Researcher: Which surface of the target does this nanobody cover? The target is a phosphotransferase system EIIB component type 2/3 domain-containing protein from Eubacteriales.

Target sequence: MVNRKVRILVACGAAIAQSSMLQMMISSYLDKKKVSYDIQKCTFYELQNKIQAWNPDFVYTVGQPPFQMREGLHHDGMSIFTGVGRDKTLAELYDMIQKLEA

Starting nanobody: QVQLVESGGGLVQPGRSLRLSCAASGYTLSNEFMAWYRQAPGKQRELVASIYDKDEIYYADSVKGRFTISRDNGKNTVYLQMNSLKPEDTAVYYCNVPLYDYWGQGTQVTVSS

Modeller: It covers a largely hydrophobic, helical patch. Numbering each chain sequentially, the binder's Phe33, Pro98 and Leu99 gather around the target's Met21 and Met24, while its CDR2 loop meets Ile16, Ala17, Ser20 and Phe81. From the framework, Leu47 rests on the target's Phe81 and Thr82, and Tyr37 hydrogen-bonds to the Thr82 backbone. Every structure and outcome here is computed, with no laboratory measurement behind it.

Researcher: Each round is compared with the baseline, the best design so far. What does methionine in place of Pro98, in CDR3, do?

Modeller: Computed binding goes down. Proline lies against the target's Met21, and the variant has no reliable pose. Methionine is hydrophobic too, so proline's compact shape or its restraint on the backbone may be what matters.

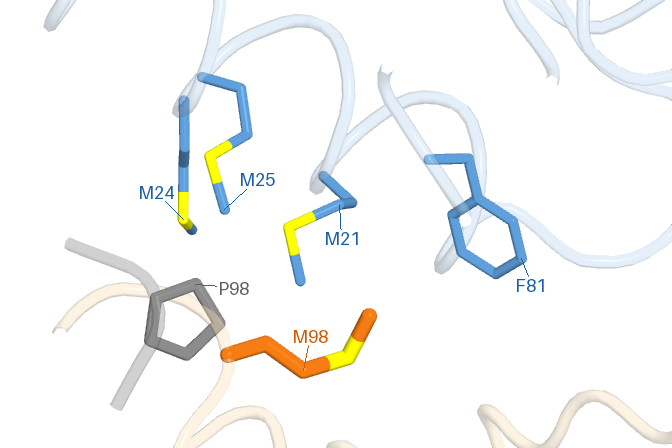
Methionine in place of Pro98 near Met21, Met24 and Met25, with the old side chain gray, the new one orange and target residues blue. Each close-up shows one of several predicted models, with close polar atoms joined by dashes; the text goes by what most predictions agree on, which may be fewer bonds.

Researcher: And tryptophan in place of Leu99, next door?

Modeller: That is predicted to be damaging. Leucine touches the target's Met24, while the tryptophan variant cannot be placed with confidence. Its double ring may be too bulky here.

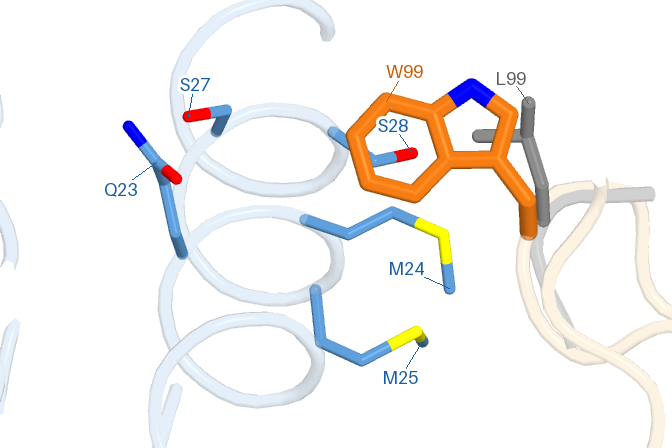
Tryptophan in place of Leu99, overlaid on the earlier pose, near Met24, Met25 and Ser28.

Researcher: What about aspartate in place of Glu56, tyrosine in place of Ile57, phenylalanine in place of Tyr58 and isoleucine in place of Pro98, together?

Modeller: Computed binding falls. In the baseline, Glu56 meets the target's Ile16, Ala17 and Ser20, Ile57 grazes Ala17, Tyr58 leans on Phe81, and Pro98 on Met21. The variant's pose is uncertain, and no single replacement can be blamed.

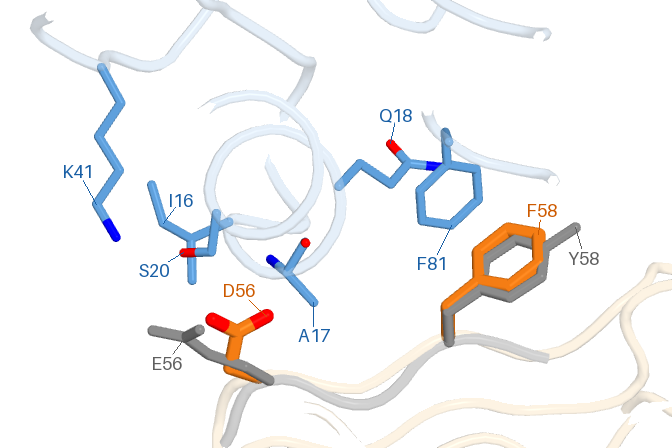
Aspartate in place of Glu56 and phenylalanine in place of Tyr58, overlaid on the earlier pose, near Ile16, Ala17, Ser20 and Phe81.

Researcher: How does leucine in place of Glu56 fare alone?

Modeller: It is predicted to be damaging, with no dependable pose. Leucine cannot make glutamate's hydrogen bond to the target's Ser20, though that need not be the cause. A purely hydrophobic side chain of that size may simply fit poorly.

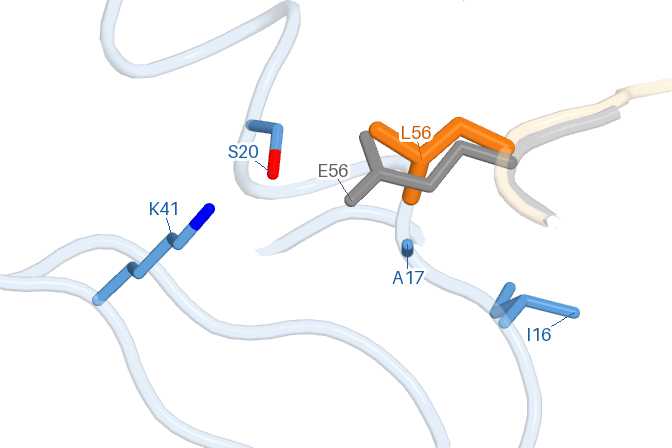
Leucine in place of Glu56, near Ile16, Ala17 and Ser20.

Researcher: Take histidine in place of Phe33, in CDR1, with leucine in place of Pro98.

Modeller: Computed binding goes down, and the docking becomes unclear. Phe33 spans the target's Ser20, Met21 and Met24, and Pro98 shares Met21. A more polar ring may suit methionines less well, but either replacement could be responsible.

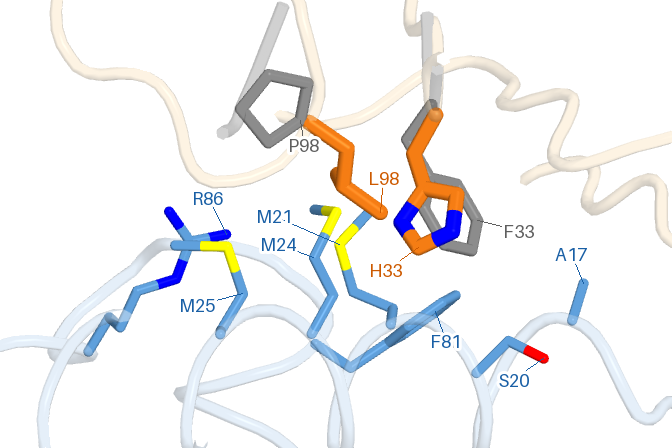
Histidine in place of Phe33 and leucine in place of Pro98, overlaid on the earlier pose, near Ser20, Met21 and Met24.

Researcher: What about threonine in place of Glu56, tryptophan in place of Tyr58, valine in place of Leu99 and arginine in place of Tyr100?

Modeller: The set is predicted to be advantageous and becomes the baseline. Trp58 keeps the target's Phe81 and adds Gln18, plausibly through its broader ring. Thr56 holds only Ala17, so this design manages without the Ser20 hydrogen bond. Val99 retains Met24, and neither residue at position 100 makes a lasting contact. The credit belongs to the group.

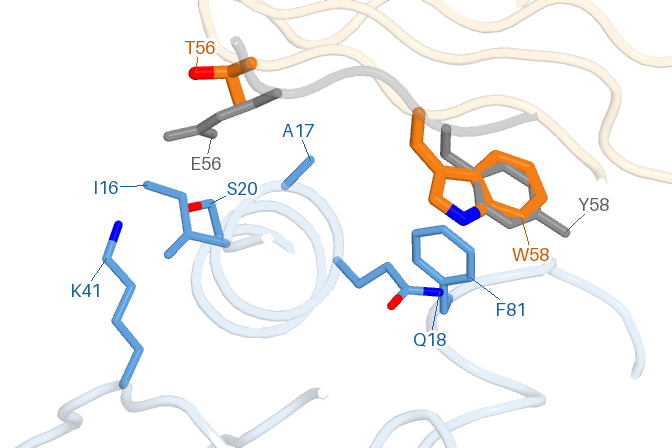
Threonine in place of Glu56 and tryptophan in place of Tyr58, near Ala17, Gln18, Ser20 and Phe81.

Researcher: From there, lysine in place of Ile57 with glutamine in place of Pro98?

Modeller: Computed binding drops sharply, leaving no trustworthy pose. Ile57 only brushes the target's Ala17, whereas Pro98 sits against Met21. A polar amide beside that methionine is a possible cause, but the lysine could contribute.

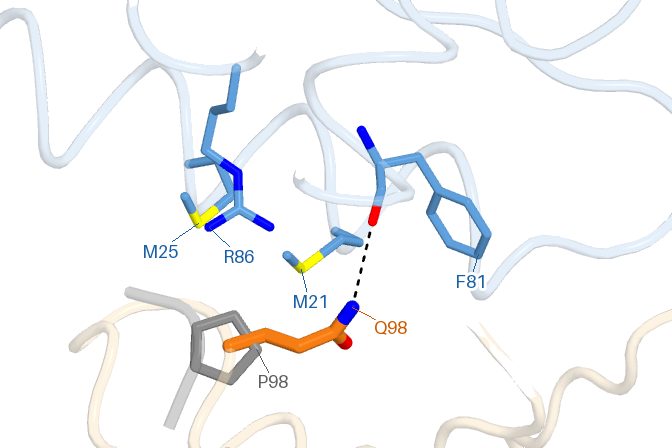
Glutamine in place of Pro98, near Met21, Met25 and Phe81.

Researcher: And lysine in place of Ile57 with leucine in place of Phe33?

Modeller: This pair is predicted to be severely damaging, and its pose is unresolved. Leucine lacks the flat ring that covers the target's Ser20, Met21 and Met24. Since lysine also brings a charge near Ala17, the effects cannot be separated.

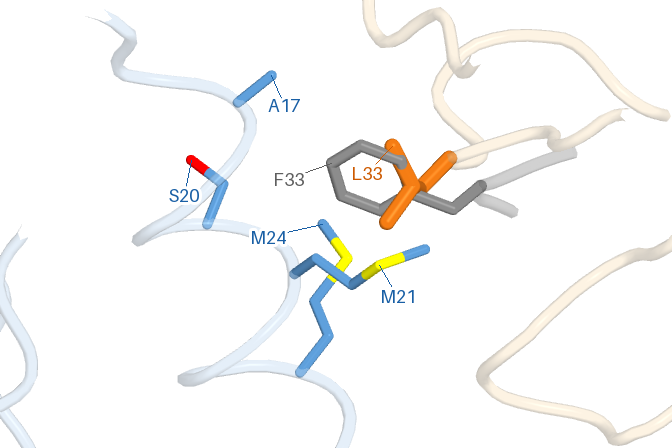
Leucine in place of Phe33, near Ala17, Ser20, Met21 and Met24.

Researcher: What happens with lysine in place of Tyr52, in CDR2?

Modeller: Computed binding goes down. Tyr52, which began against the target's Ser20, lies on Met24 in this baseline. The lysine variant finds no convincing pose, perhaps because a charged tip is a poor partner for methionine.

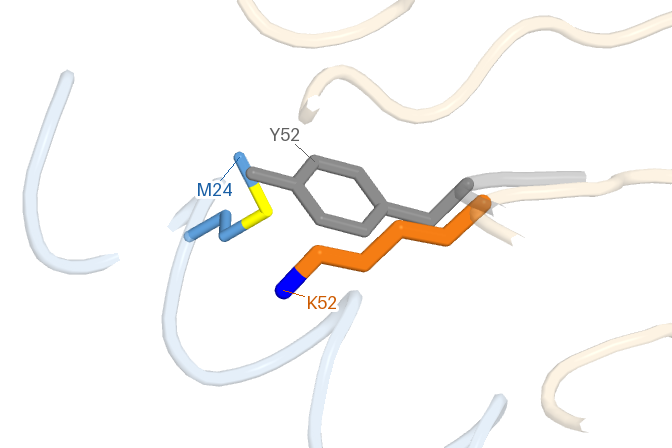
Lysine in place of Tyr52, near Met24.

Researcher: Consider histidine in place of Phe33 with arginine in place of Pro98.

Modeller: Heavy damage is predicted, with no secure placement. Both original residues touch the target's Met21, and both newcomers are more polar. Burying them against a hydrophobic surface is probably costly, though their shares are unknown.

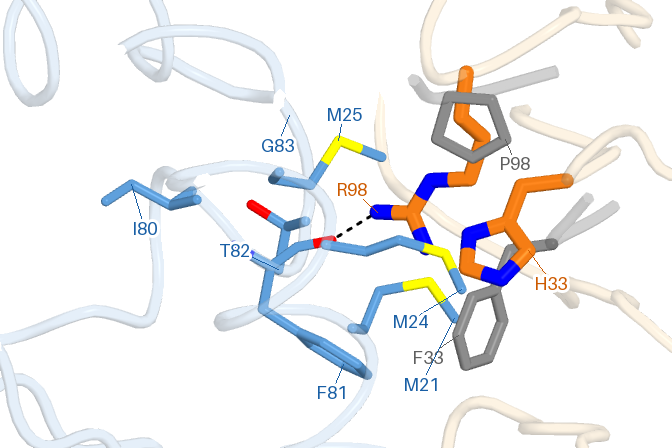
Arginine in place of Pro98 and histidine in place of Phe33, near Met21, Met24 and Phe81.

Researcher: How about leucine in place of Trp58?

Modeller: Computed binding goes down steeply. Tryptophan bridges the target's Gln18 and Phe81, and with leucine the pose is in doubt. This isolated replacement suggests that the position needs a broad aromatic face as well as hydrophobicity.

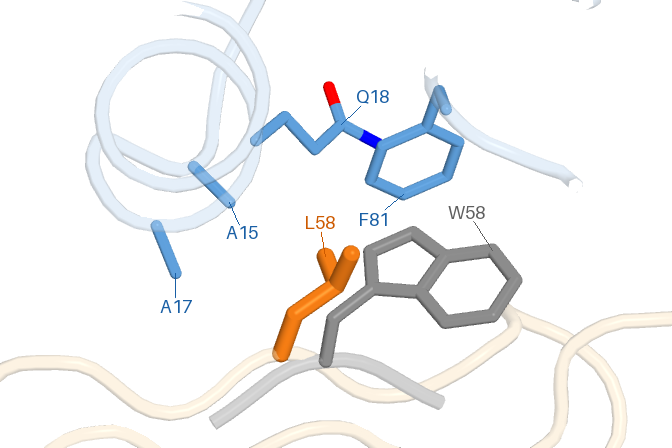
Leucine in place of Trp58, near Gln18 and Phe81.

Researcher: And threonine in place of Ser50, in CDR2?

Modeller: It is predicted to be strongly advantageous and is carried forward. Serine scarcely reaches the target's Met21, while threonine settles against it. The added methyl group probably fills a small gap, with the hydroxyl preserved.

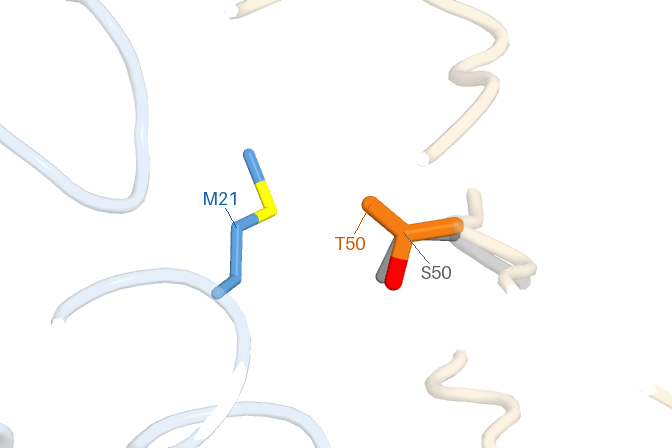
Threonine in place of Ser50, near Met21.

Researcher: What about leucine in place of Tyr52 with valine in place of Ile57?

Modeller: Computed binding goes up, and both join the baseline. Leu52 keeps the target's Met24, and Val57 still only skims Ala17. The gains appear elsewhere: the binder's Phe33 now reaches Ala17, and its Thr50 reaches Phe81. Smaller side chains may let the surfaces sit closer, though neither replacement is isolated.

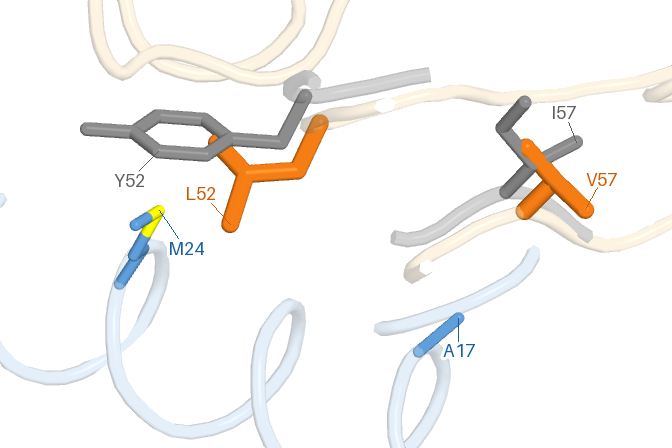
Leucine in place of Tyr52 and valine in place of Ile57, near Ala17 and Met24.

Researcher: What does leucine in place of Pro98 do by itself?

Modeller: It is predicted to be very damaging. In this baseline proline touches the target's Met21 and Met25, but leucine keeps only Met21. The binder's Val99 also loses Met25, and Thr50 loses Phe81. That spread suggests proline holds CDR3 in a shape that seats its neighbours.

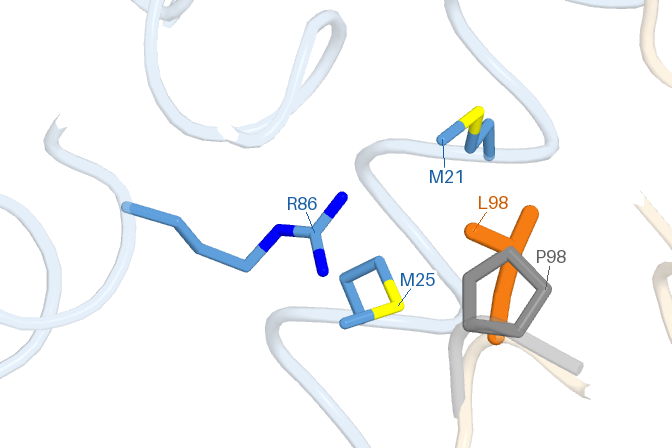
Leucine in place of Pro98, near Met21, Met25 and Arg86.

Researcher: And leucine in place of Phe33 by itself?

Modeller: Computed binding falls a long way. Phenylalanine covers the target's Ala17, Ser20, Met21 and Met24, while leucine holds Met21 alone. The ring seems necessary to reach across successive turns of the helix.

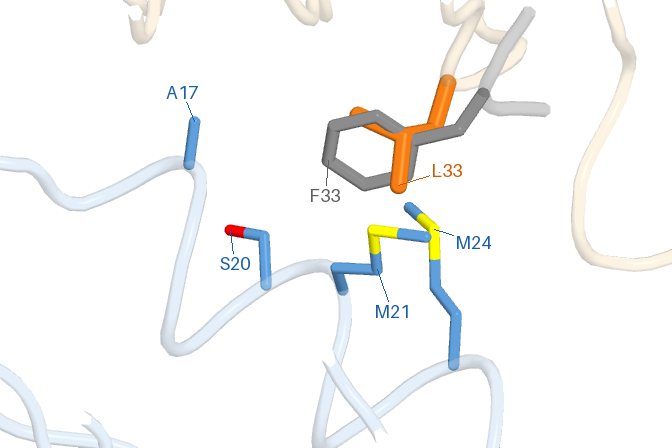
Leucine in place of Phe33, near Ala17, Ser20, Met21 and Met24.

Researcher: Suppose we combine leucine in place of Asn31, tryptophan in place of Phe33, phenylalanine in place of Thr56 and tyrosine in place of Pro98.

Modeller: The combination is predicted to be severely damaging. Asn31, in CDR1, hardly meets the target's Met24, but the other residues lie snugly along the helix from Ala17 to Met25. Larger rings could crowd that fit, although without a credible pose the cause stays open.

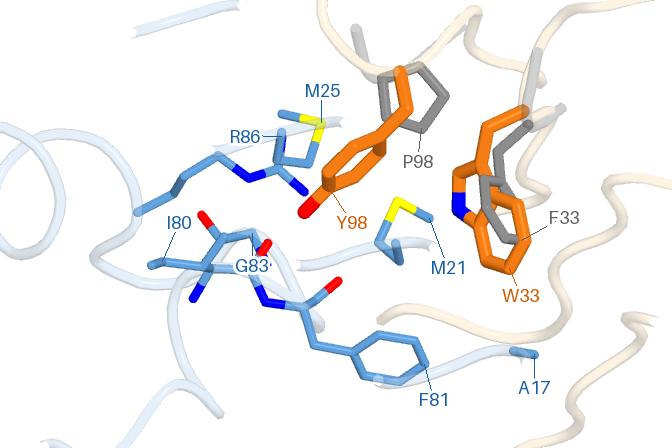
Tryptophan in place of Phe33 and tyrosine in place of Pro98, overlaid on the earlier pose, near Ala17, Met21 and Met25.

Researcher: What about leucine in place of Thr56?

Modeller: Computed binding goes down. Leucine keeps the target's Ala17 and adds Ile16, yet the binder's Phe33 loses Ala17, Thr50 loses Phe81 and Leu52 loses Met24. It appears to gain a local contact by unseating the binder elsewhere, which could also explain the earlier result with leucine here.

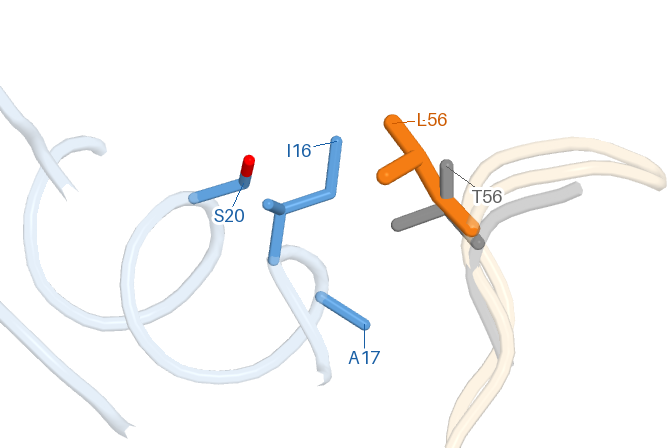
Leucine in place of Thr56, near Ile16, Ala17 and Ser20.

Researcher: And tryptophan in place of Phe33, isoleucine in place of Leu52, aspartate in place of Pro98 and glutamate in place of Val99?

Modeller: Computed binding drops steeply, and no pose is well supported. The original residues together cover the target's Met21, Met24 and Met25. Acidic groups would likely be unwelcome there, but the reshaped side chains at 33 and 52 may also contribute.

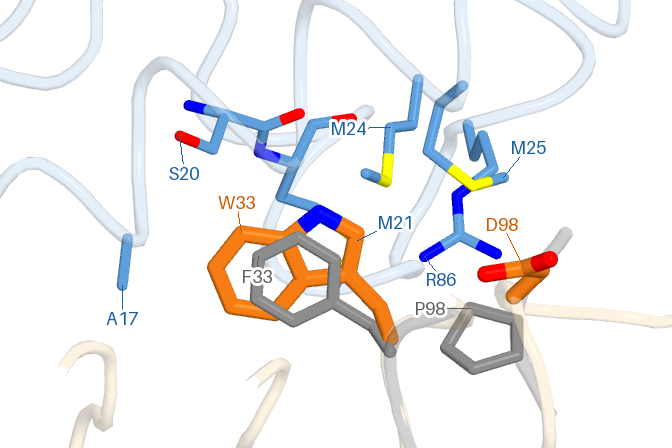
Tryptophan in place of Phe33 and aspartate in place of Pro98, overlaid on the earlier pose, near Met21, Met24 and Met25.

Researcher: Which design comes out best overall?

Modeller: The baseline carrying Thr50, Leu52, Thr56, Val57, Trp58, Val99 and Arg100. Its computed binding is far above the starting design's, and its interface is predicted with confidence.

Final nanobody: QVQLVESGGGLVQPGRSLRLSCAASGYTLSNEFMAWYRQAPGKQRELVATILDKDTVWYADSVKGRFTISRDNGKNTVYLQMNSLKPEDTAVYYCNVPVRDYWGQGTQVTVSS

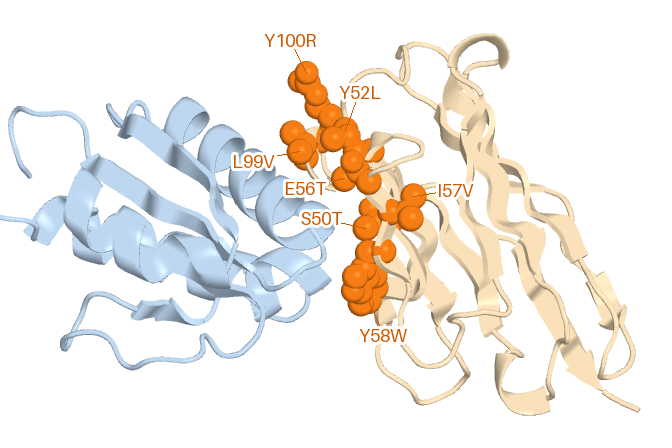
The final complex, with the target pale blue, the binder pale orange and side chains that differ from the start as orange spheres.

Researcher: So what does this target want from a binder?

Modeller: The predictions favor close, mostly hydrophobic cover of the target's Met21, Met24, Met25 and Phe81. On the binder, that means phenylalanine at 33 across the helix, a broad aromatic such as tryptophan at 58 against Gln18 and Phe81, and proline at 98 beside Met21 and Met25. Compact side chains complete the fit: threonine at 50, which gives the clearest individual gain, and, with support only from combined replacements, leucine at 52, threonine at 56 and valine at 99. The framework adds Tyr37's hydrogen bond to the target's Thr82 backbone, Leu47 on Phe81 and Thr82, and Gln44 on Val84, though no round varies these.

The predictions argue against replacing Pro98, trading the rings at 33 or 58 for leucine, putting leucine at 56 or tryptophan at 99, and bringing charge against the methionines. They favor an added contact when the surrounding ones survive it.